# Designing a minibinder for a DUF2019 protein

A tryptophan sits on a helix of the target, the DUF2019 domain-containing protein from Aurantimonas, in a site that mixes nonpolar side chains with arginines. The binder is a helical miniprotein of 65 residues.

Target sequence: MTLVSEKNLGGMAVDELLAAYVALCLRQFDANEVEDSRRYNATFPIVMAIETELESRAGDQRRALMGLFDHPNIQVRPQAARACRSVAPVAAAALLEEIRASQRFPQAADAGMWLRGARRDAAKRKH

Starting binder: MLDEKFKEYSEALIKRLKEKGASEEILKEAEEFLEENKDWIVNGSKETVVRNIFNSMVIEFPELA

Modelled complex:
């Protein structure tokens, strides 16, 4: 798998950023399966950098990650939903609830924590 | 026992959060999350459960990074 660097993101098309995002999520999935914390942790800065790059583009291109909400891999879906909490709060929360309810470890735990975050975000908007 | 396993996992997570300087608000969030999910989170290994929950919390509370 070819990992992108944080410094190369500005030249990538949205479709390329989405493909890299999926590849990183799949690496996270494999890392969880073998309990390799170092491999998992190495993906995290790059996942966040892709989200920041998409956010910086006109119209907030994080909405493109909604195309991953029906991805077959259970690591991809909640990561994309977490990233879309501000741009698609209803759809993101619904997907996170679905994954949390599945109780499939460890992604259901991630989804549960991120669903709690989505609810905090909603409470702040009512302020 | 499941109660002892849950206590062990909870203590490991709280210790790690305290080592990162987590506020009382962040610690309370962790405790509430653990209680909400206590029936099933012990199905994973301690290392994986604590790591995953901690990493999810770093995303939610970036000051932990």
């Amino acid at each position: 798998m070819t990992l992108v660097s944080e410094k190369n993101l500005g030249g990538m098309a949205v479709d390329e950023l989405l493909a890299a995002y999926v590849a990183l999520c799949l690496r996270q999935f494999d890392a969880n399966e073998v309990e390799d914390s170092r491999r998992y942790n190495a993906t995290f800065p790059i996942v966040m950098a892709i989200e920041t790059e998409l956010e910086s583009r006109a119209g907030d291109q994080r909405r493109a990650l909604m195309g991953l909400f029906d991805h077959p891999n259970i690591q991809v879906r909640p990561q994309a939903a977490r990233a879309c909490r501000s741009v698609a709060p209803v759809a993101a929360a619904a997907l996170l609830e679905e994954i949390r309810a599945s109780q499939r470890f460890p992604q259901a735990a991630d989804a549960g924590m991120w669903l709690r975050g989505a609810r905090r975000d909603a409470a702040k908007r009512k302020h | 026992m499941l109660d002892e396993k849950f206590k062990e996992y909870s203590e490991a997570l709280i210790k790690r959060l305290k080592e990162k300087g987590a506020s009382e608000e962040i610690l309370k969030e962790a405790e509430e999350f653990l209680e909400e999910n206590k029936d099933w989170i012990v199905n994973g290994s301690k290392e994986t459960v604590v790591r995953n929950i901690f990493n999810s919390m770093v995303i939610e509370f970036p000051e932990l990074a």

All structures and binding outcomes here are computed, not measured. Each round applies one or more edits to the best design so far, and edits always refer to the binder.

## Round 1

What do R51E and E60Q, both in helix 3, do to the starting design?

Prediction: Predicted binding is reduced. In the starting binder, R51 hydrogen-bonds to target S37, while E60 forms salt bridges with target R85 and R120 and rests against the tryptophan, W114. The variant cannot be placed reliably, so its contacts are unknown. Losing the charge that faces two arginines is a plausible cost, though either edit could be responsible.

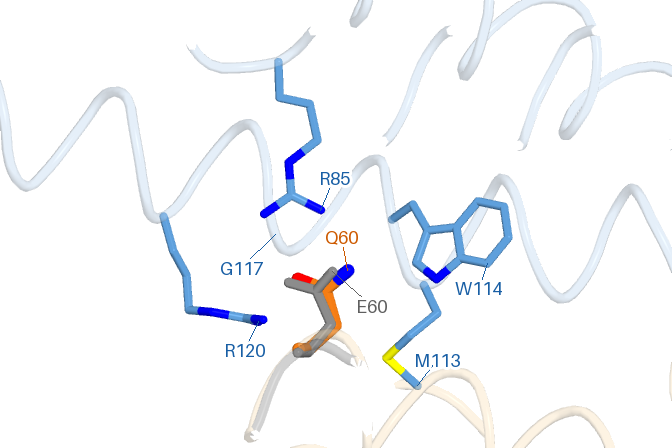
E60Q, overlaid on the earlier pose near target R85, W114 and R120, with the old side chain gray, the new one orange and target residues blue. Here and below, any dashes link polar atoms that lie close in one sampled model; some don't hold up in repeat predictions, and the text doesn't count them.

## Round 2

What follows from G44F in a loop, with N52V and V58R in helix 3?

Prediction: Predicted affinity increases greatly, and all three edits are carried forward. Binder positions 44 and 58 previously make no lasting contact; now the phenylalanine lies against target F105 and the arginine against target N41. V52 keeps the asparagine's contact with target P106 and adds F105. Binder S56 also gains a backbone hydrogen bond with target W114. Nonpolar cover for the target's F105 and P106 probably helps, but no edit can be credited alone.

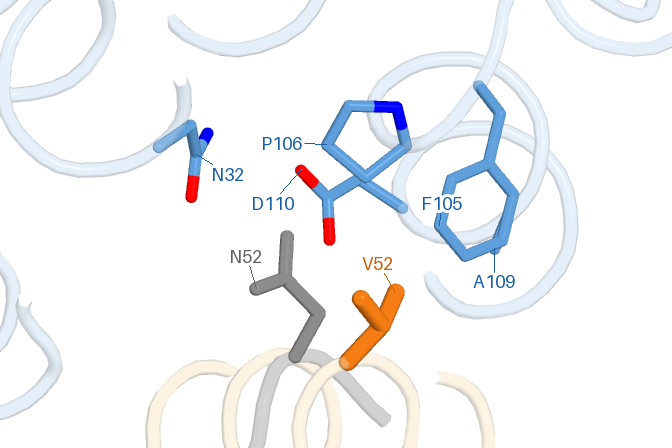
N52V beside target F105, P106, A109 and D110.

## Round 3

How does the binder fare with F33V in helix 2, F44Y in the loop and M57F in helix 3?

Prediction: It is a much poorer predicted binder. Binder F33 spans target A109, G112, M113 and R116, whereas the smaller valine reaches only M113. Binder position 57 loses its own contact with M113, while Y44 still meets target F105. Thinner packing along the target helix is the likely cost.

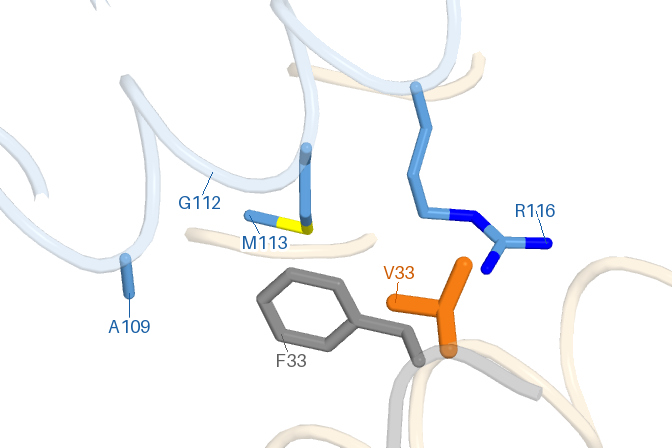
F33V with target A109, G112, M113 and R116.

## Round 4

What is the effect of I53F alone, in helix 3?

Prediction: Predicted affinity decreases. The isoleucine only grazes target M113, and the phenylalanine settles against it. However, binder F33 loses contact with target G112 and R116, and binder E29 no longer lies against R116. The larger ring seems to gain its contact at its neighbors' expense.

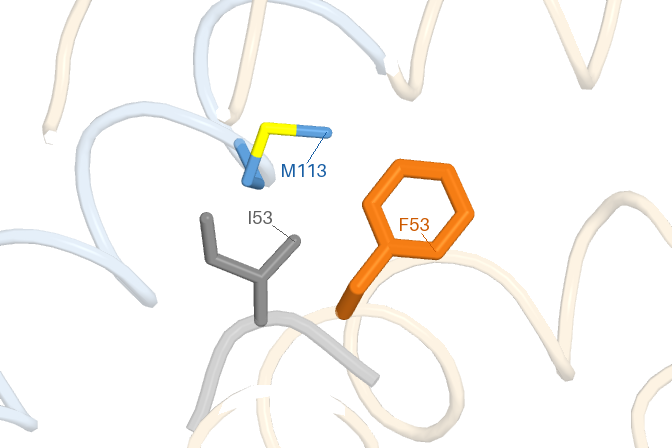
I53F next to target M113.

## Round 5

What happens when E32W in helix 2 accompanies V52S in helix 3?

Prediction: Predicted binding is sharply reduced. Binder E32 forms a salt bridge with target R116; tryptophan leans on that arginine but offers no opposite charge. Binder V52 covers target F105 and P106, whereas serine merely brushes P106 and D110. New hydrogen bonds appear elsewhere, but apparently cannot repay the lost charge pairing and nonpolar cover.

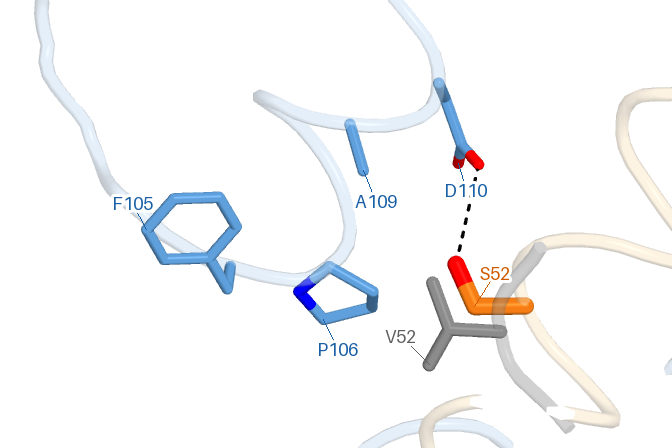
V52S near target F105, P106 and D110.

## Round 6

How do N55P in helix 3 and F61I in the following loop affect the design?

Prediction: Predicted affinity decreases steeply. Before the edits, binder N55 rests on target Y40 and binder F61 skims target R120. Afterward, no dependable arrangement of the complex emerges. Proline lacks the backbone hydrogen that a helix uses for bonding, so a distorted helix 3 is a reasonable guess.

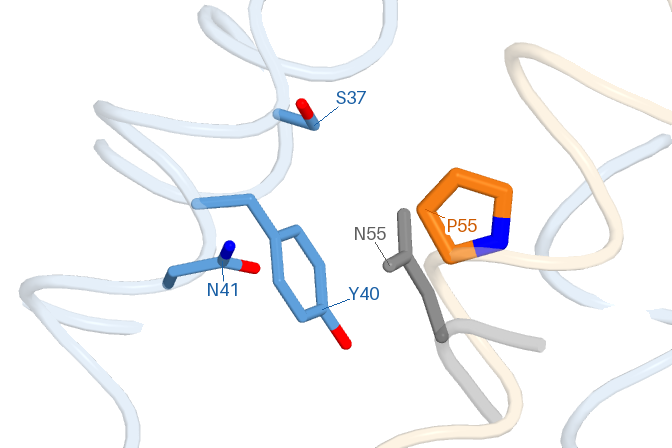
N55P with target S37, Y40 and N41.

## Round 7

What comes of E36G in helix 2 together with S56L in helix 3?

Prediction: The result is a far poorer predicted binder. Glycine gives up the salt bridge from binder E36 to target R116. Leucine touches target A109, D110, M113 and W114, more residues than serine does, but the backbone hydrogen bond with W114 is gone. Extra bulk may crowd this close approach, and glycine may also loosen helix 2.

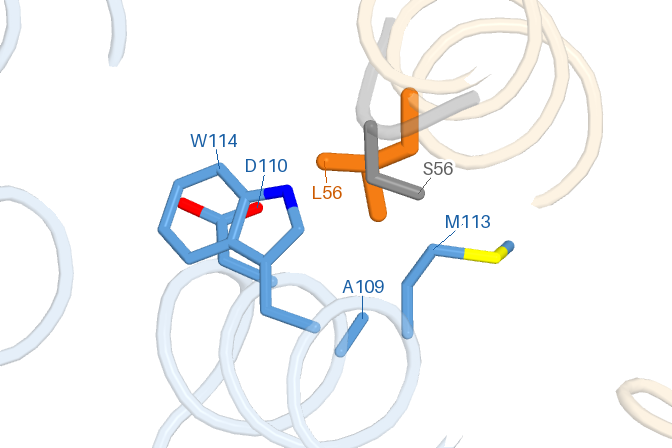
S56L among target A109, D110, M113 and W114.

## Round 8

What do A12E in helix 1 and V42D in helix 2 change?

Prediction: Predicted binding is improved, and both edits join the best design so far. Neither position has a stable contact with the target before or after, so the contacts do not explain the gain. Added negative charge might suit an arginine-rich site from a distance, but that is conjecture.

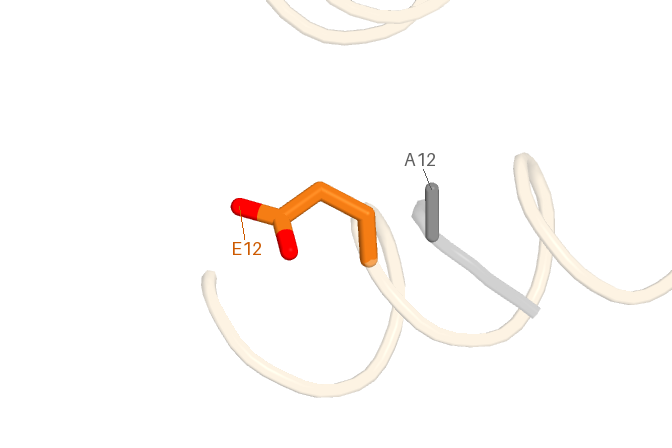
A12E, with no target residue near enough to be drawn.

## Round 9

How does helix 3 respond to R51K and S56G?

Prediction: Predicted affinity decreases greatly. Binder R51 forms a salt bridge with target E35; lysine, despite carrying the same charge, lies against target S37 instead. Binder S56 nestles against target D110 and M113 and has a backbone hydrogen bond with W114, while glycine makes only faint contact with M113 and W114. Either loss could matter, as could glycine's flexibility.

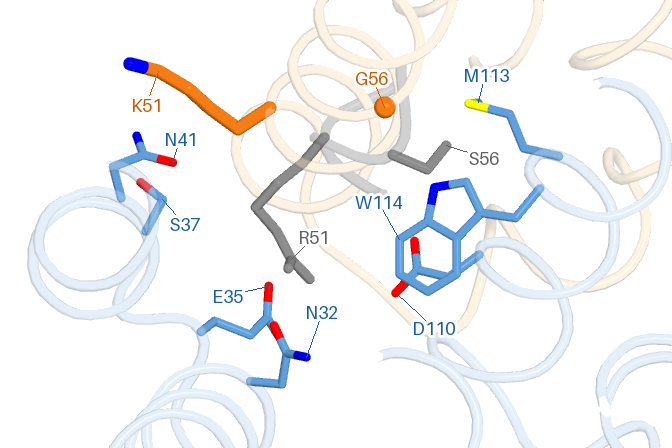
R51K and S56G with target E35, S37, D110, M113 and W114.

## Round 10

What results from the adjacent helix 2 edits E32M and F33Q?

Prediction: Predicted binding is strongly reduced. Methionine touches target R116 but cannot replace the glutamate's salt bridge. Of the phenylalanine's broad footprint, glutamine keeps only target A109. Binder S56 also loses its contacts with target D110, M113 and W114, suggesting that the disturbance spreads to helix 3.

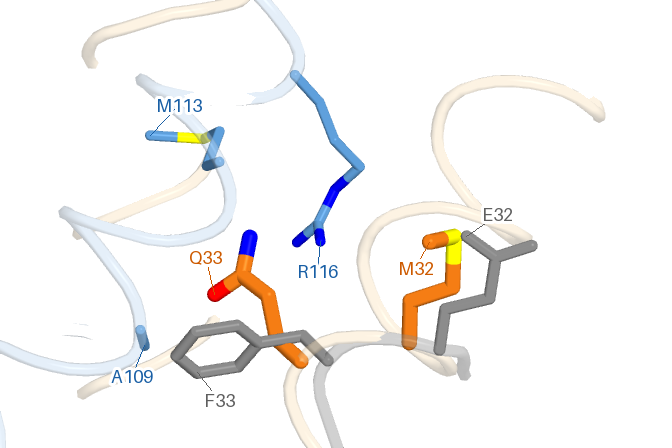
F33Q and E32M near target A109, M113 and R116, with the old binder overlaid on the new pose.

## Round 11

What if helix 3 takes V52N, I53F and I59G together?

Prediction: This is a much poorer predicted binder. Binder I59 fits against target F44, R82 and W114, and glycine leaves only glancing contact with the first two. F53 meets target M113 and, as in round 4, binder F33 loses target G112 and R116. N52 still touches target P106. The space vacated at position 59 probably adds to the cost of I53F.

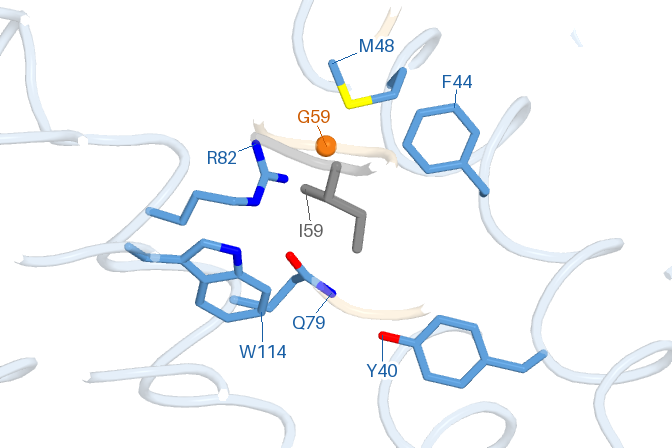
I59G with target F44, R82 and W114.

## Round 12

How does the single helix 3 edit I59Y fare?

Prediction: Predicted affinity increases, and Y59 is carried forward. Tyrosine retains the isoleucine's contacts with target F44, R82 and W114, extends to M48 and Q79, and hydrogen-bonds to target Q28, Y40 and Q79. The larger aromatic side chain appears to fill this pocket more completely, with its hydroxyl among polar partners.

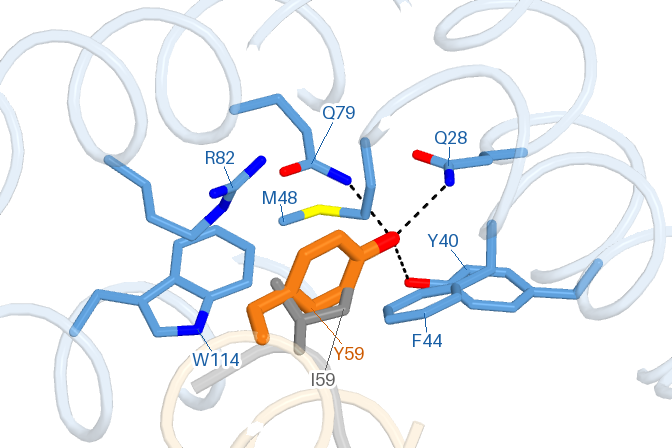
I59Y among target Q28, Y40, F44, M48, Q79, R82 and W114.

## Round 13

What is the effect of V52L with Y59F, both in helix 3?

Prediction: Predicted binding is essentially unchanged, and the best design so far keeps V52 and Y59. Leucine sits on target P106 as valine does. Phenylalanine loses the tyrosine's hydrogen bonds but preserves its packing and also lies against target Y40 and V47. The ring may therefore matter more than the hydroxyl, unless V52L masks a loss.

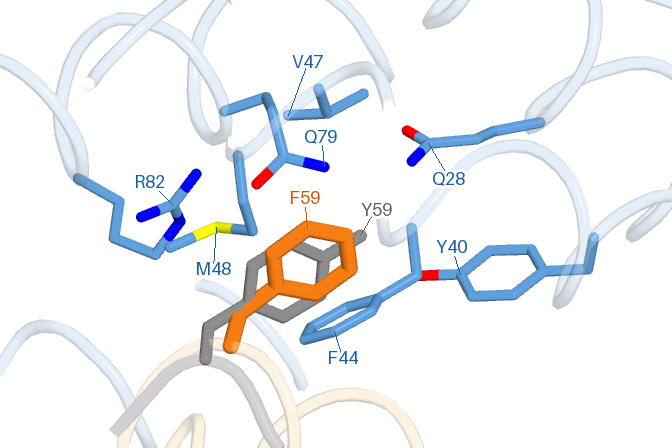
Y59F with target Q28, Y40, F44, V47, M48 and Q79.

## Round 14

Where do R51L and Y59R, again in helix 3, leave the design?

Prediction: Predicted affinity decreases sharply. Leucine touches target S37 and forfeits the salt bridge with target E35. Binder R59 pairs with target E51 and hydrogen-bonds to Q79, but loses target F44 and M48 and brings its positive charge near target R82. Repulsion and poorer filling plausibly outweigh the new salt bridge, though R51L may share the blame.

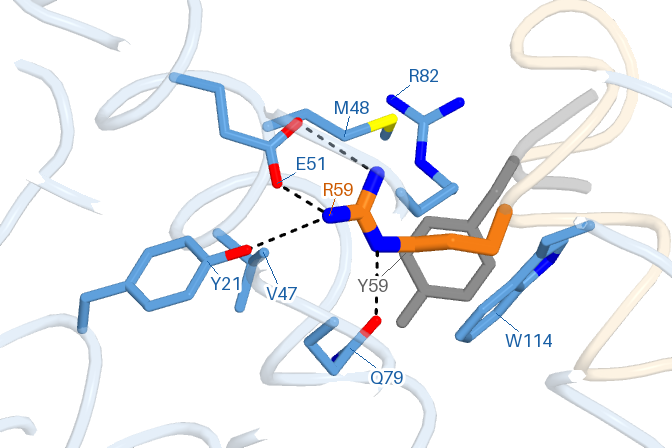
Y59R near target M48, E51, Q79, R82 and W114.

## Round 15

What happens with F33Y in helix 2 and F61I in the loop after helix 3?

Prediction: Predicted binding is greatly reduced. Tyrosine keeps the packing against target G112, M113 and R116, loses it at A109, and hydrogen-bonds to the backbone of target A109 and M113. Isoleucine drops the light contact between binder F61 and target R120. These modest changes do not readily explain so large an effect; the hydroxyl may fit awkwardly, or F61 may support the binder's own fold.

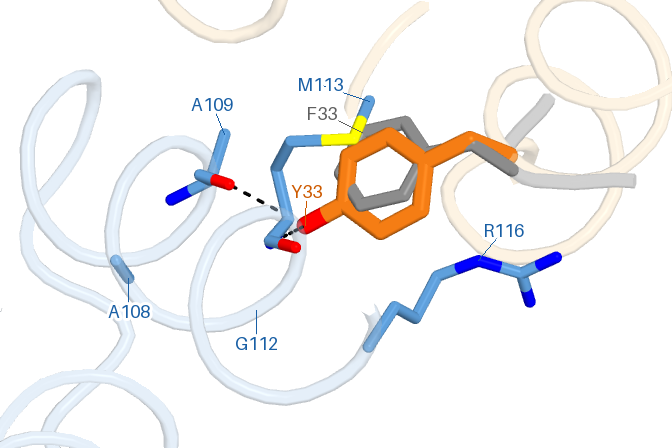
F33Y beside target A109, G112, M113 and R116.

## Round 16

What does E60D do in helix 3?

Prediction: Predicted affinity stays about level, so E60 remains. The shorter aspartate keeps the salt bridges with target R85 and R120 but no longer rests on target W114. Charge seems to count for more than reach here, which is consistent with round 1.

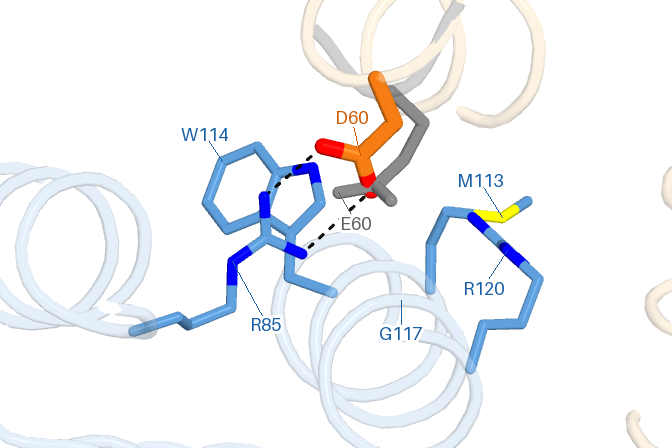
E60D with target R85, W114 and R120.

## Round 17

How does E36Q in helix 2 affect the design?

Prediction: Predicted binding is about the same, and the edit is not adopted. The salt bridge with target R116 becomes a hydrogen bond. A neutral partner may suffice because binder E29 and E32 also offer negative charge near that arginine.

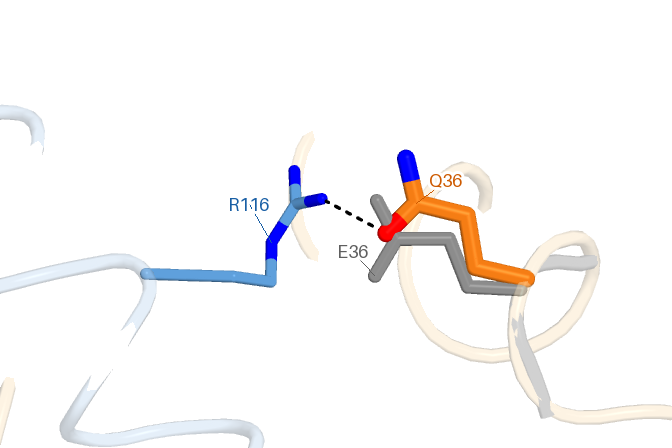
E36Q next to target R116.

## The final design and what the target wants

The best design overall comes from round 12. It carries A12E, V42D, G44F, N52V, V58R and I59Y, and it is a far better predicted binder than the start, with a confidently modelled interface.

Final binder: MLDEKFKEYSEELIKRLKEKGASEEILKEAEEFLEENKDWIDNFSKETVVRVIFNSMRYEFPELA

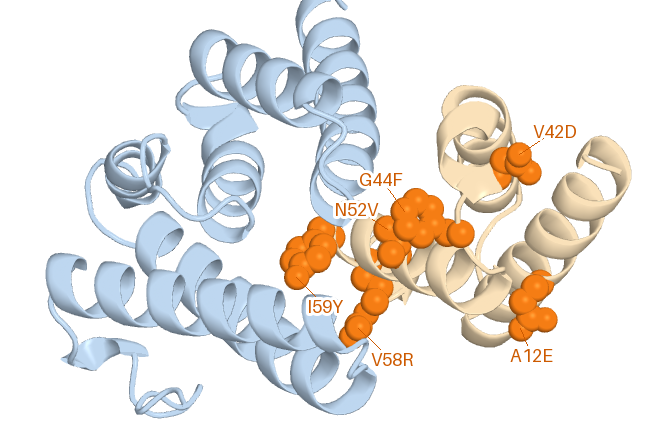
The whole final complex, with the target pale blue, the binder pale orange and side chains that differ from the start as orange spheres.

The predictions favor an aromatic ring at binder position 59, filling the pocket formed by target F44, M48, Q79, R82 and W114. Tyrosine is supported by an isolated edit, and phenylalanine appears comparable. They also favor an acid of either length at binder position 60, facing target R85 and R120. Binder E29, E32 and E36 surround target R116, although position 36 accepts glutamine.

Other preferences rest on combined edits and are less certain. They point to phenylalanine at binder position 33 against the target helix around M113, and serine at 56 beside target W114. Binder F44, with valine or leucine at 52, covers target F105 and P106. Arginines at binder positions 51 and 58 meet target E35 and N41, respectively, and the acids at 12 and 42 are favored as a pair without direct contact.

The predictions disfavor phenylalanine at binder position 53. They also go against variants that place glycine or proline in the contacting helices, remove the charge at 32, replace F33, R51, S56 or F61, or put arginine at 59. A new contact is most promising when it leaves the surrounding ones intact.